User: The target is a periplasmic protein from Pseudomonadota.

Target sequence: MNIRTAFALCAIALSAAAAAYAKEIKIDANNTPYSEADAQKLAATAVGMGVKEPISLNGGSGSITVSGSSATQCVFKVGNGGALQIQGLNCK

Starting minibinder: GEEEEELEEIIEKIKEMIDDPEVLEEVIKAGKENPELMKQLIEQFEENGPEKFEEIKEEVEDEEEAVELYKEDKHELFKIFVELLEESQ

Predicted structure:
């Protein structure tokens, strides 16, 4: 009989509910060296700027171009390392 | 100086754009740590925002609902960008 444990579970459930609002973006192509999780975040940022699903990510020399079915495109400047390192953002 | 004035401007813009106190705290912290990147996001959002709002208005009949959806989309955008910046540590 642990009433305090029941309250802790409710608090945990509230935290989990906050995390559940993250959405999954439809990505048709991920032509970058980054993980699906990173690609999802890049795509979500671009969608917030007006890029429409389905999303294509294409990595060039120090940049990632995120495009979709709309005219808007976002270009992320990135570092040279293996980990995603954002250095700039330009959406047009 | 000039650097402190730019940071204050970025923070004031964030306060104007975000009214959820938890989101606001996170975005201000990110802006203090990465002022140039946050400035770029704010500038890009301001340039693209009118078109995005018009798109939302085409999908919903009620202007108040369109305003709320736009606000929610803005909060989501800034939270996700903060996550990207945190990974860039």
């Amino acid at each position: 009989m642990n009433i305090r444990t029941a309250f802790a579970l409710c608090a945990i459930a509230l935290s989990a509910a906050a995390a559940a609002y993250a959405k999954e973006i439809k990505i048709d192509a991920n032509n970058t060296p980054y993980s699906e999780a990173d690609a999802q975040k890049l795509a979500a940022t671009a969608v917030g700027m007006g890029v429409k699903e389905p999303i294509s990510l294409n990595g060039g020399s120090g940049s990632i171009t995120v495009s979709g079915s709309s005219a808007t495109q976002c270009v992320f400047k990135v570092g040279n390392g293996g980990a995603l390192q954002i250095q700039g953002l330009n959406c047009k | 100086g000039e650097e402190e004035e730019e940071l204050e401007e970025i923070i004031e813009k964030i306060k104007e754009m975000i009214d959820d106190p938890e989101v606001l705290e996170e975005v201000i912290k990110a802006g203090k740590e990465n002022p140039e990147l946050m400035k770029q996001l704010i500038e890009q959002f301001e340039e693209n925002g009118p078109e995005k709002f018009e798109e939302i208005k085409e999908e919903v009949e009620d202007e108040e609902e369109a305003v709320e959806l736009y606000k929610e989309d803005k909060h989501e955008l800034f939270k996700i960008f903060v996550e990207l910046l945190e990974e860039s540590q």

Expert: All structures and outcomes here are computed predictions about the binding interface, not measurements.

User: What does G49A+Y70F+F81I do to the binder?

Expert: G49 and Y70 have no steady contacts, while F81 grazes target T45 and L89. The design ranks far lower, with no reliable placement on the target. Such light contacts don't explain the drop.

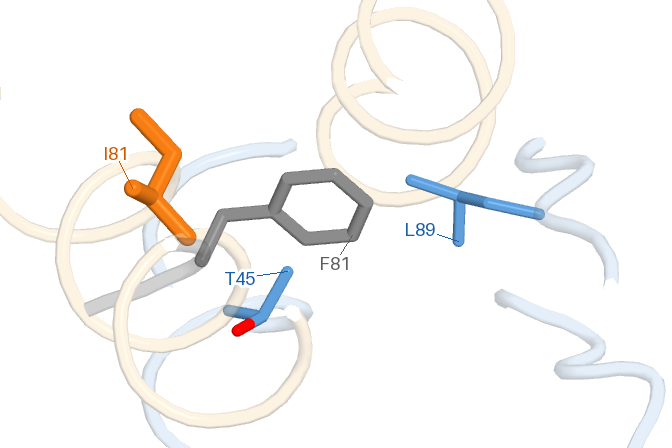
F81I with target T45 and L89: old side chain gray, new one orange, target residues blue. Here and below, any dashes link polar atoms that lie close in one sampled model; some don't hold up in repeat predictions, and the text doesn't count them.

User: And Q44K+E76G+F81R?

Expert: Q44 rests against target M49 and N90, hydrogen-bonding to N90 and the C91 backbone. E76 brushes target A22, and F81 grazes target T45 and L89. Predicted affinity decreases sharply, and the binding mode is uncertain. Positive charges may suit this largely nonpolar patch poorly.

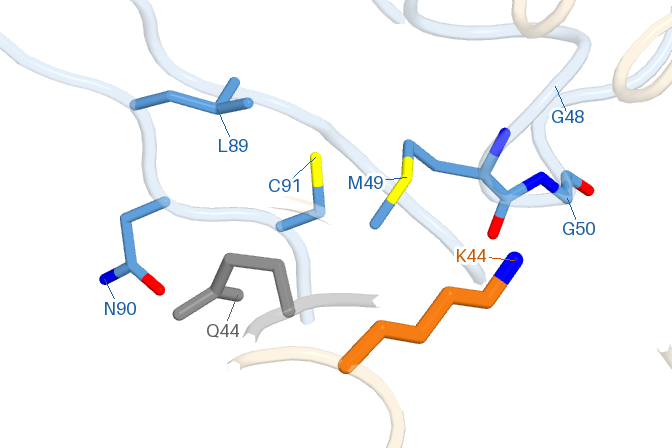
Q44K with target M49, N90 and C91.

User: What about N48D+L77F?

Expert: N48 skims target M49 and C91, while L77 sits against target T45, G48 and M49. The modelled interaction gets much weaker, without a dependable pose. A ring may be too bulky so close to the target helix, though N48D could also contribute.

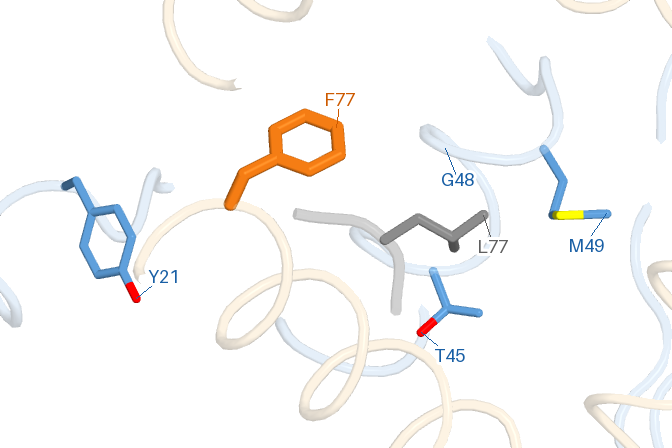
L77F with target T45, G48 and M49.

User: How does Q40Y+E55F fare?

Expert: Q40 hydrogen-bonds to the target's L89 backbone, and E55 forms a salt bridge with target K52. This design ranks far lower and cannot be placed confidently. Either aromatic ring may fit badly where a flexible polar side chain sat.

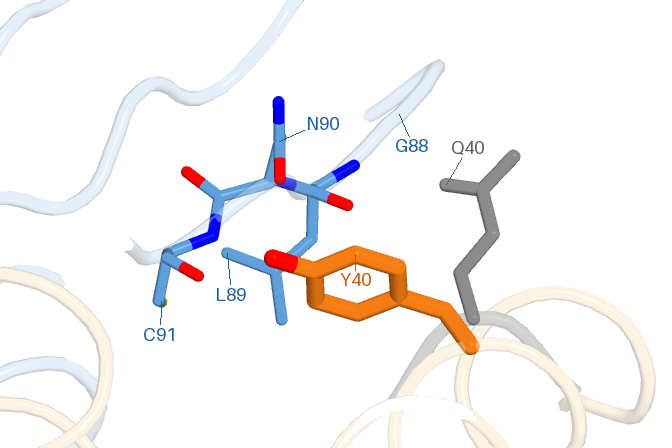
Q40Y with target G88, L89 and N90.

User: What happens with F45L+L84E?

Expert: F45 contacts target M49, and binder L84 lies against target K41 and L42. Predicted affinity decreases steeply, leaving no clear pose. Burying glutamate could be costly, as could trimming the contact with M49.

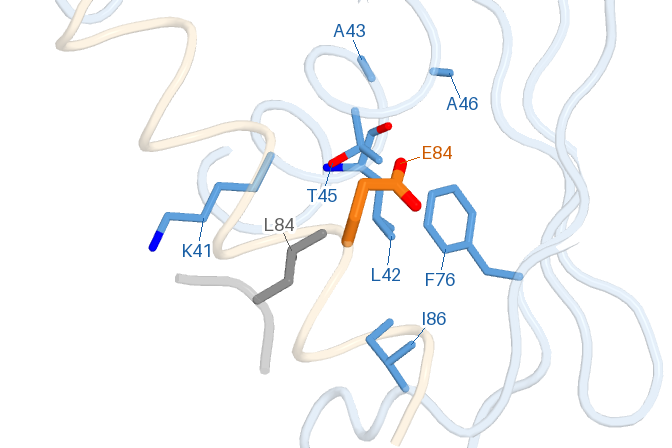
L84E with target K41, L42 and T45.

User: And L37F+L84A+E87D?

Expert: L37 lies along target I86, Q87 and G88, and binder L84 meets target K41 and L42. E87 pairs with target K41, near the like-charged D38. The modelled interaction gets far weaker and its geometry uncertain. Phenylalanine may crowd the target strand, or alanine may leave a gap.

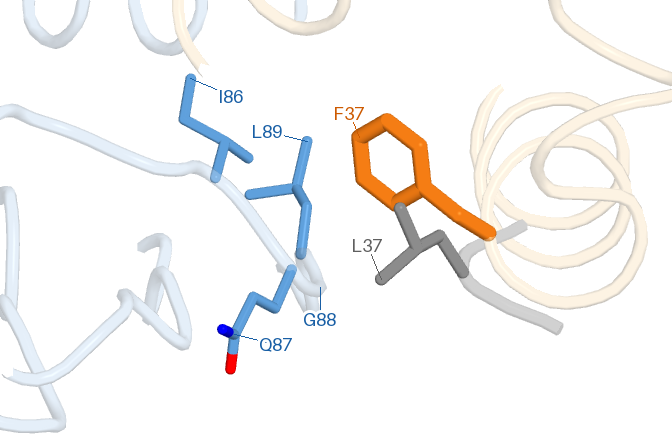
L37F with target I86, Q87 and G88.

User: What about Q44K+F45Y?

Expert: Both original residues touch target M49, and Q44 hydrogen-bonds to target N90 and C91. The design ranks far lower, with no trustworthy pose. Lysine cannot accept hydrogen bonds as glutamine can, making Q44K a suspect again, though neither design isolates it.

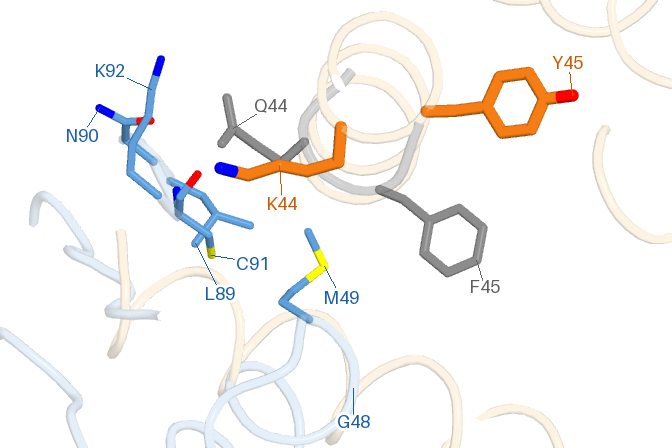
Q44K+F45Y with target M49, N90 and C91.

User: How about Q40N+E51K?

Expert: Q40 bonds to the target's L89 backbone, while E51 has no lasting contact. Predicted affinity increases, and this becomes the working design. N40 keeps the hydrogen bond and also nestles against L89, while K51 grazes target T72. Binder Q44 and N48 gain packing against target L89 and M49 respectively, though binder L37 and K52 lose some contact. The shorter amide may draw helix 3 closer to the strand, but either swap could be responsible.

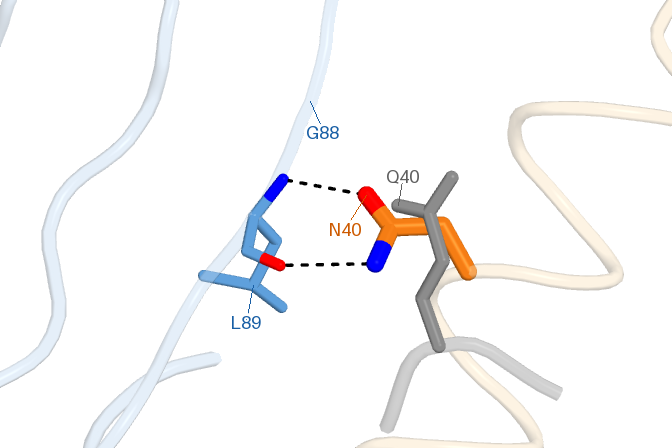
Q40N with target G88 and L89.

User: What does N40L+D73V do?

Expert: N40 hydrogen-bonds to target L89, and D73 has no regular partner on the target. The modelled interaction gets much weaker, with no reliable arrangement. Leucine's side chain cannot make that hydrogen bond, a plausible cause, although D73V may matter too.

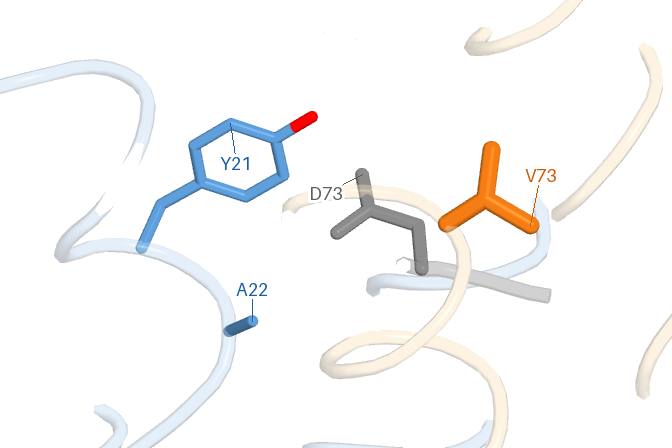
D73V with target Y21 and A22.

User: And K51L+F81T+L84M?

Expert: K51 and F81 lightly touch target T72 and T45 respectively, and binder L84 leans on target K41. Predicted affinity decreases greatly, and the pose is unresolved. Losing the ring and reshaping the leucine may disturb the nonpolar face of helix 4.

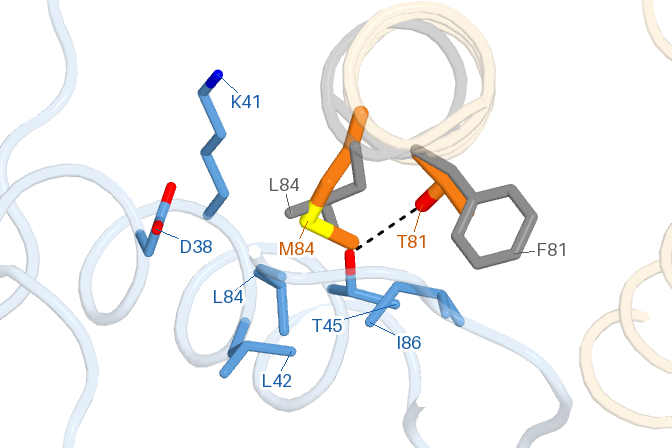
F81T+L84M with target K41, T45 and I86.

User: What about D73L+S88L?

Expert: D73 makes no steady contact, whereas S88 touches target Q85 and hydrogen-bonds to the I86 backbone. The design ranks far lower, lacking a convincing pose. Removing serine's hydroxyl may be the cost, but a nonpolar residue at 73 again accompanies a drop.

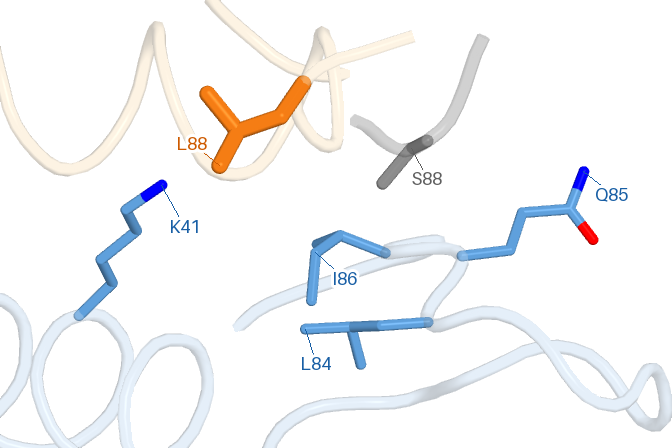
S88L with target Q85 and I86.

User: How does E16G+G49A+E55Q fare?

Expert: E16 and G49 have no consistent contacts, and E55 now only grazes target K52. The modelled interaction gets stronger, making this the working design. Q55 hydrogen-bonds to the target's G50 backbone and rests against its G50 and K52, while binder K52 gains packing against target G48. G16 and A49 make no steady contacts, so the new amide is the likeliest contributor, though it is not isolated. G49A is evidently tolerated here.

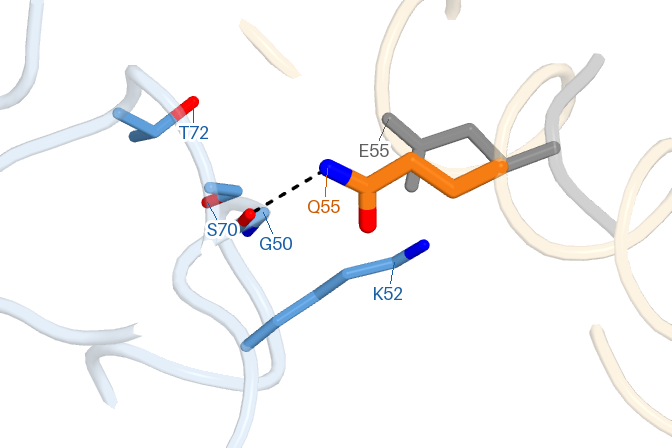
E55Q with target G50 and K52.

User: What happens with L41F+I80T?

Expert: L41 contacts target L89, and I80 contacts target A44. Predicted affinity is about unchanged, so the working design stays. F41 reaches target M49 as well as L89, T80 meets target K41, and N48 gains a hydrogen bond to the target's C91 backbone. Losses, including E83's salt bridge to target K41, may offset those gains.

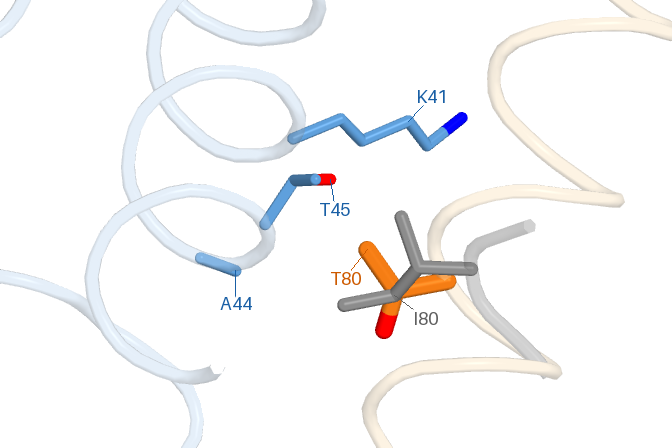
I80T with target K41, A44 and T45.

User: And K51L+E87K?

Expert: K51 now hydrogen-bonds to target T72, and E87 forms a salt bridge with target K41. The design ranks about level and is not kept. L51 only skims target M49 and T72, while K87 pairs with target D38 and touches target K41 and L84. With opposite charges nearby, this site seems to accept either sign, though the swaps could be cancelling out.

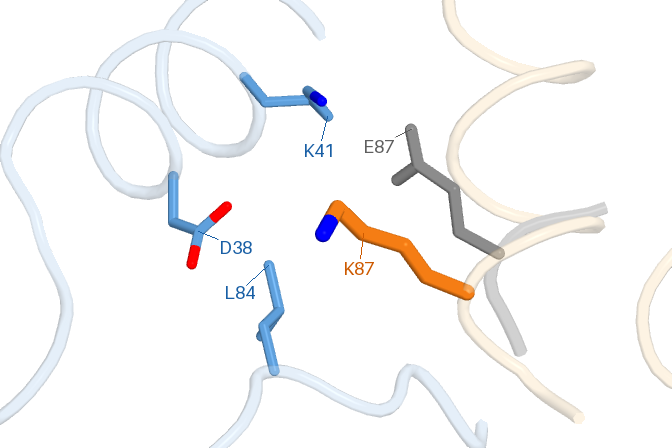
E87K with target D38, K41 and L84.

User: What about Q44W+L84T?

Expert: Q44 fits among target M49, L89 and N90 and bonds to the C91 backbone, while binder L84 touches target K41. The modelled interaction gets far weaker, with no dependable placement. Tryptophan may overfill the site, and threonine offers less nonpolar surface and suits helices less well.

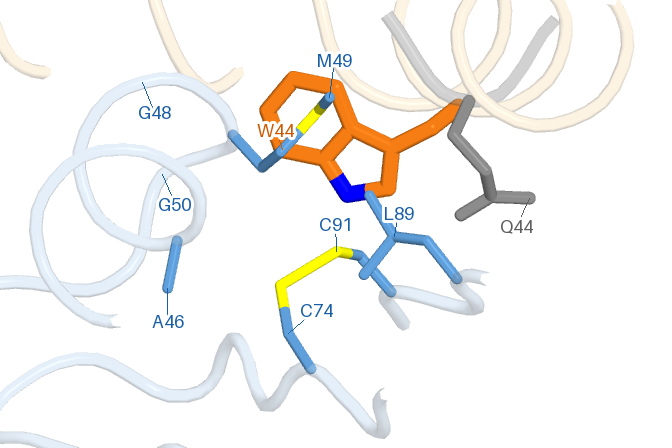
Q44W with target M49, L89 and C91.

User: How about K51F+K52Y?

Expert: K51 bonds to target T72, and binder K52 bonds to the target's V47 backbone while touching G48. Predicted affinity decreases sharply, and the pose is uncertain. Rigid rings may fail to follow the end of the target helix as flexible lysines do.

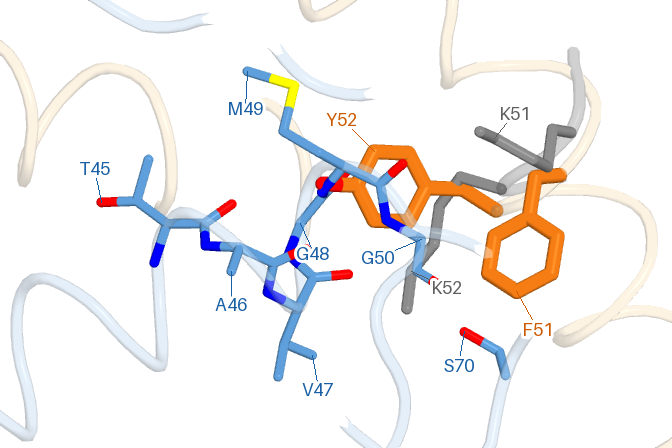
K51F+K52Y with target V47, G48 and M49.

User: What does K52R+E87L do?

Expert: Binder K52 meets target V47 and G48, and E87 pairs with target K41. The design ranks higher and becomes the working design. R52 keeps the hydrogen bond to V47's backbone and packs against both V47 and G48. L87 makes a backbone-to-backbone hydrogen bond with target I86, S88's backbone bonds to target Q85, and binder L84 shifts from target K41 to T45. Arginine's broader contact and a resettled helix 4 may together outweigh the salt bridges lost with target K41 and K52.

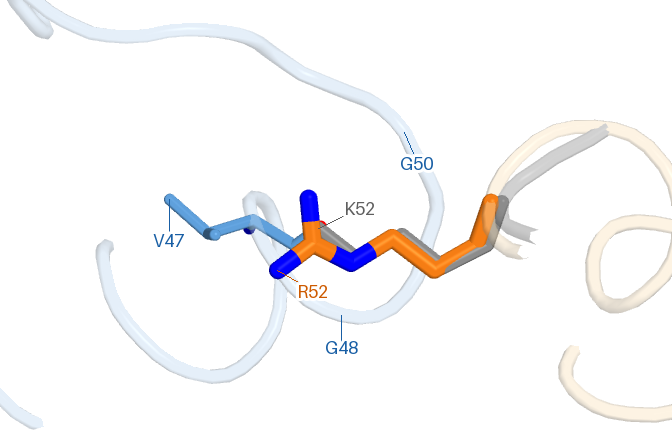
K52R with target V47, G48 and G50.

User: And D62S+E83D?

Expert: D62, in a loop, has no steady contact, and E83 just brushes target K41. The modelled interaction stays about the same, so neither swap is kept. S62 remains uninvolved, while D83 packs against K41 and forms a salt bridge. That pairing may gain little over contact with water.

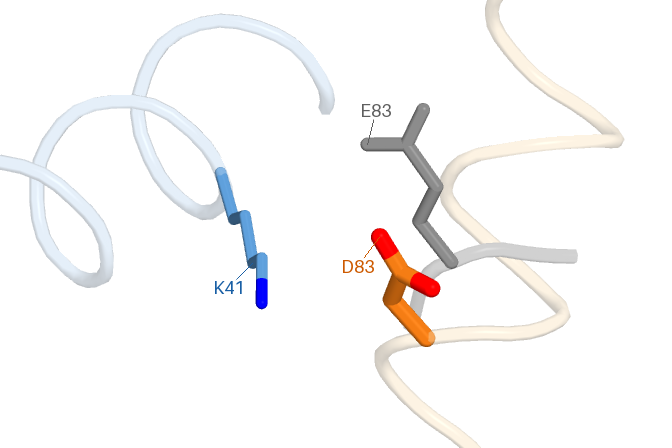
E83D with target K41.

User: Which design is best overall, and what does this target want?

Expert: The best carries E16G+Q40N+G49A+E51K+K52R+E55Q+E87L. It ranks far higher than the start, with a confidently predicted interface.

Final sequence: GEEEEELEEIIEKIKGMIDDPEVLEEVIKAGKENPELMKNLIEQFEENAPKRFEQIKEEVEDEEEAVELYKEDKHELFKIFVELLELSQ

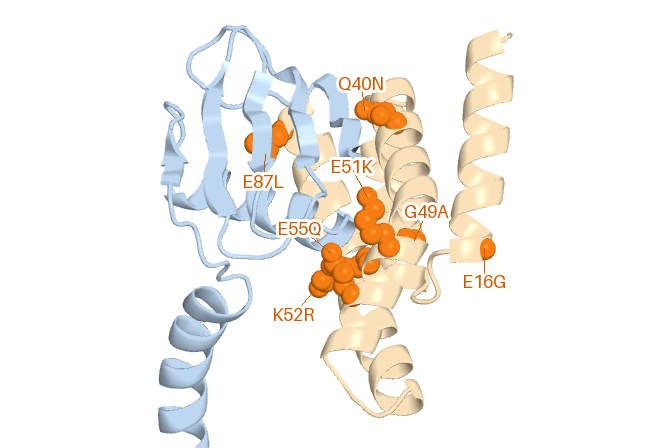
The final complex, with the target pale blue, the binder pale orange and side chains changed from the start as orange spheres.

The predictions favor polar side chains on binder helix 3 that reach the target's backbone: amides at 40, 44 and 55 for target L89, C91 and G50, and arginine at 52 for target V47. Binder K51 bonds to target T72 but appears replaceable.

They also favor keeping the nonpolar contacts. Binder L37 and L41 meet target I86 and L89, while L77, I80, F81 and L84 on helix 4 cover the target helix around A44, T45, G48 and M49. Binder positions 87 and 88 add backbone hydrogen bonds, and 87 needs no charge.

The predictions disfavor designs with aromatic rings at binder positions 37, 40, 44, 52, 55 or 77, replacements for F45, F81 or L84, lysine at 44, or nonpolar residues at 40, 73 or 88. These swaps all come in combinations, so each warning is tentative. New salt bridges to target D38 or K41 bring no clear predicted gain.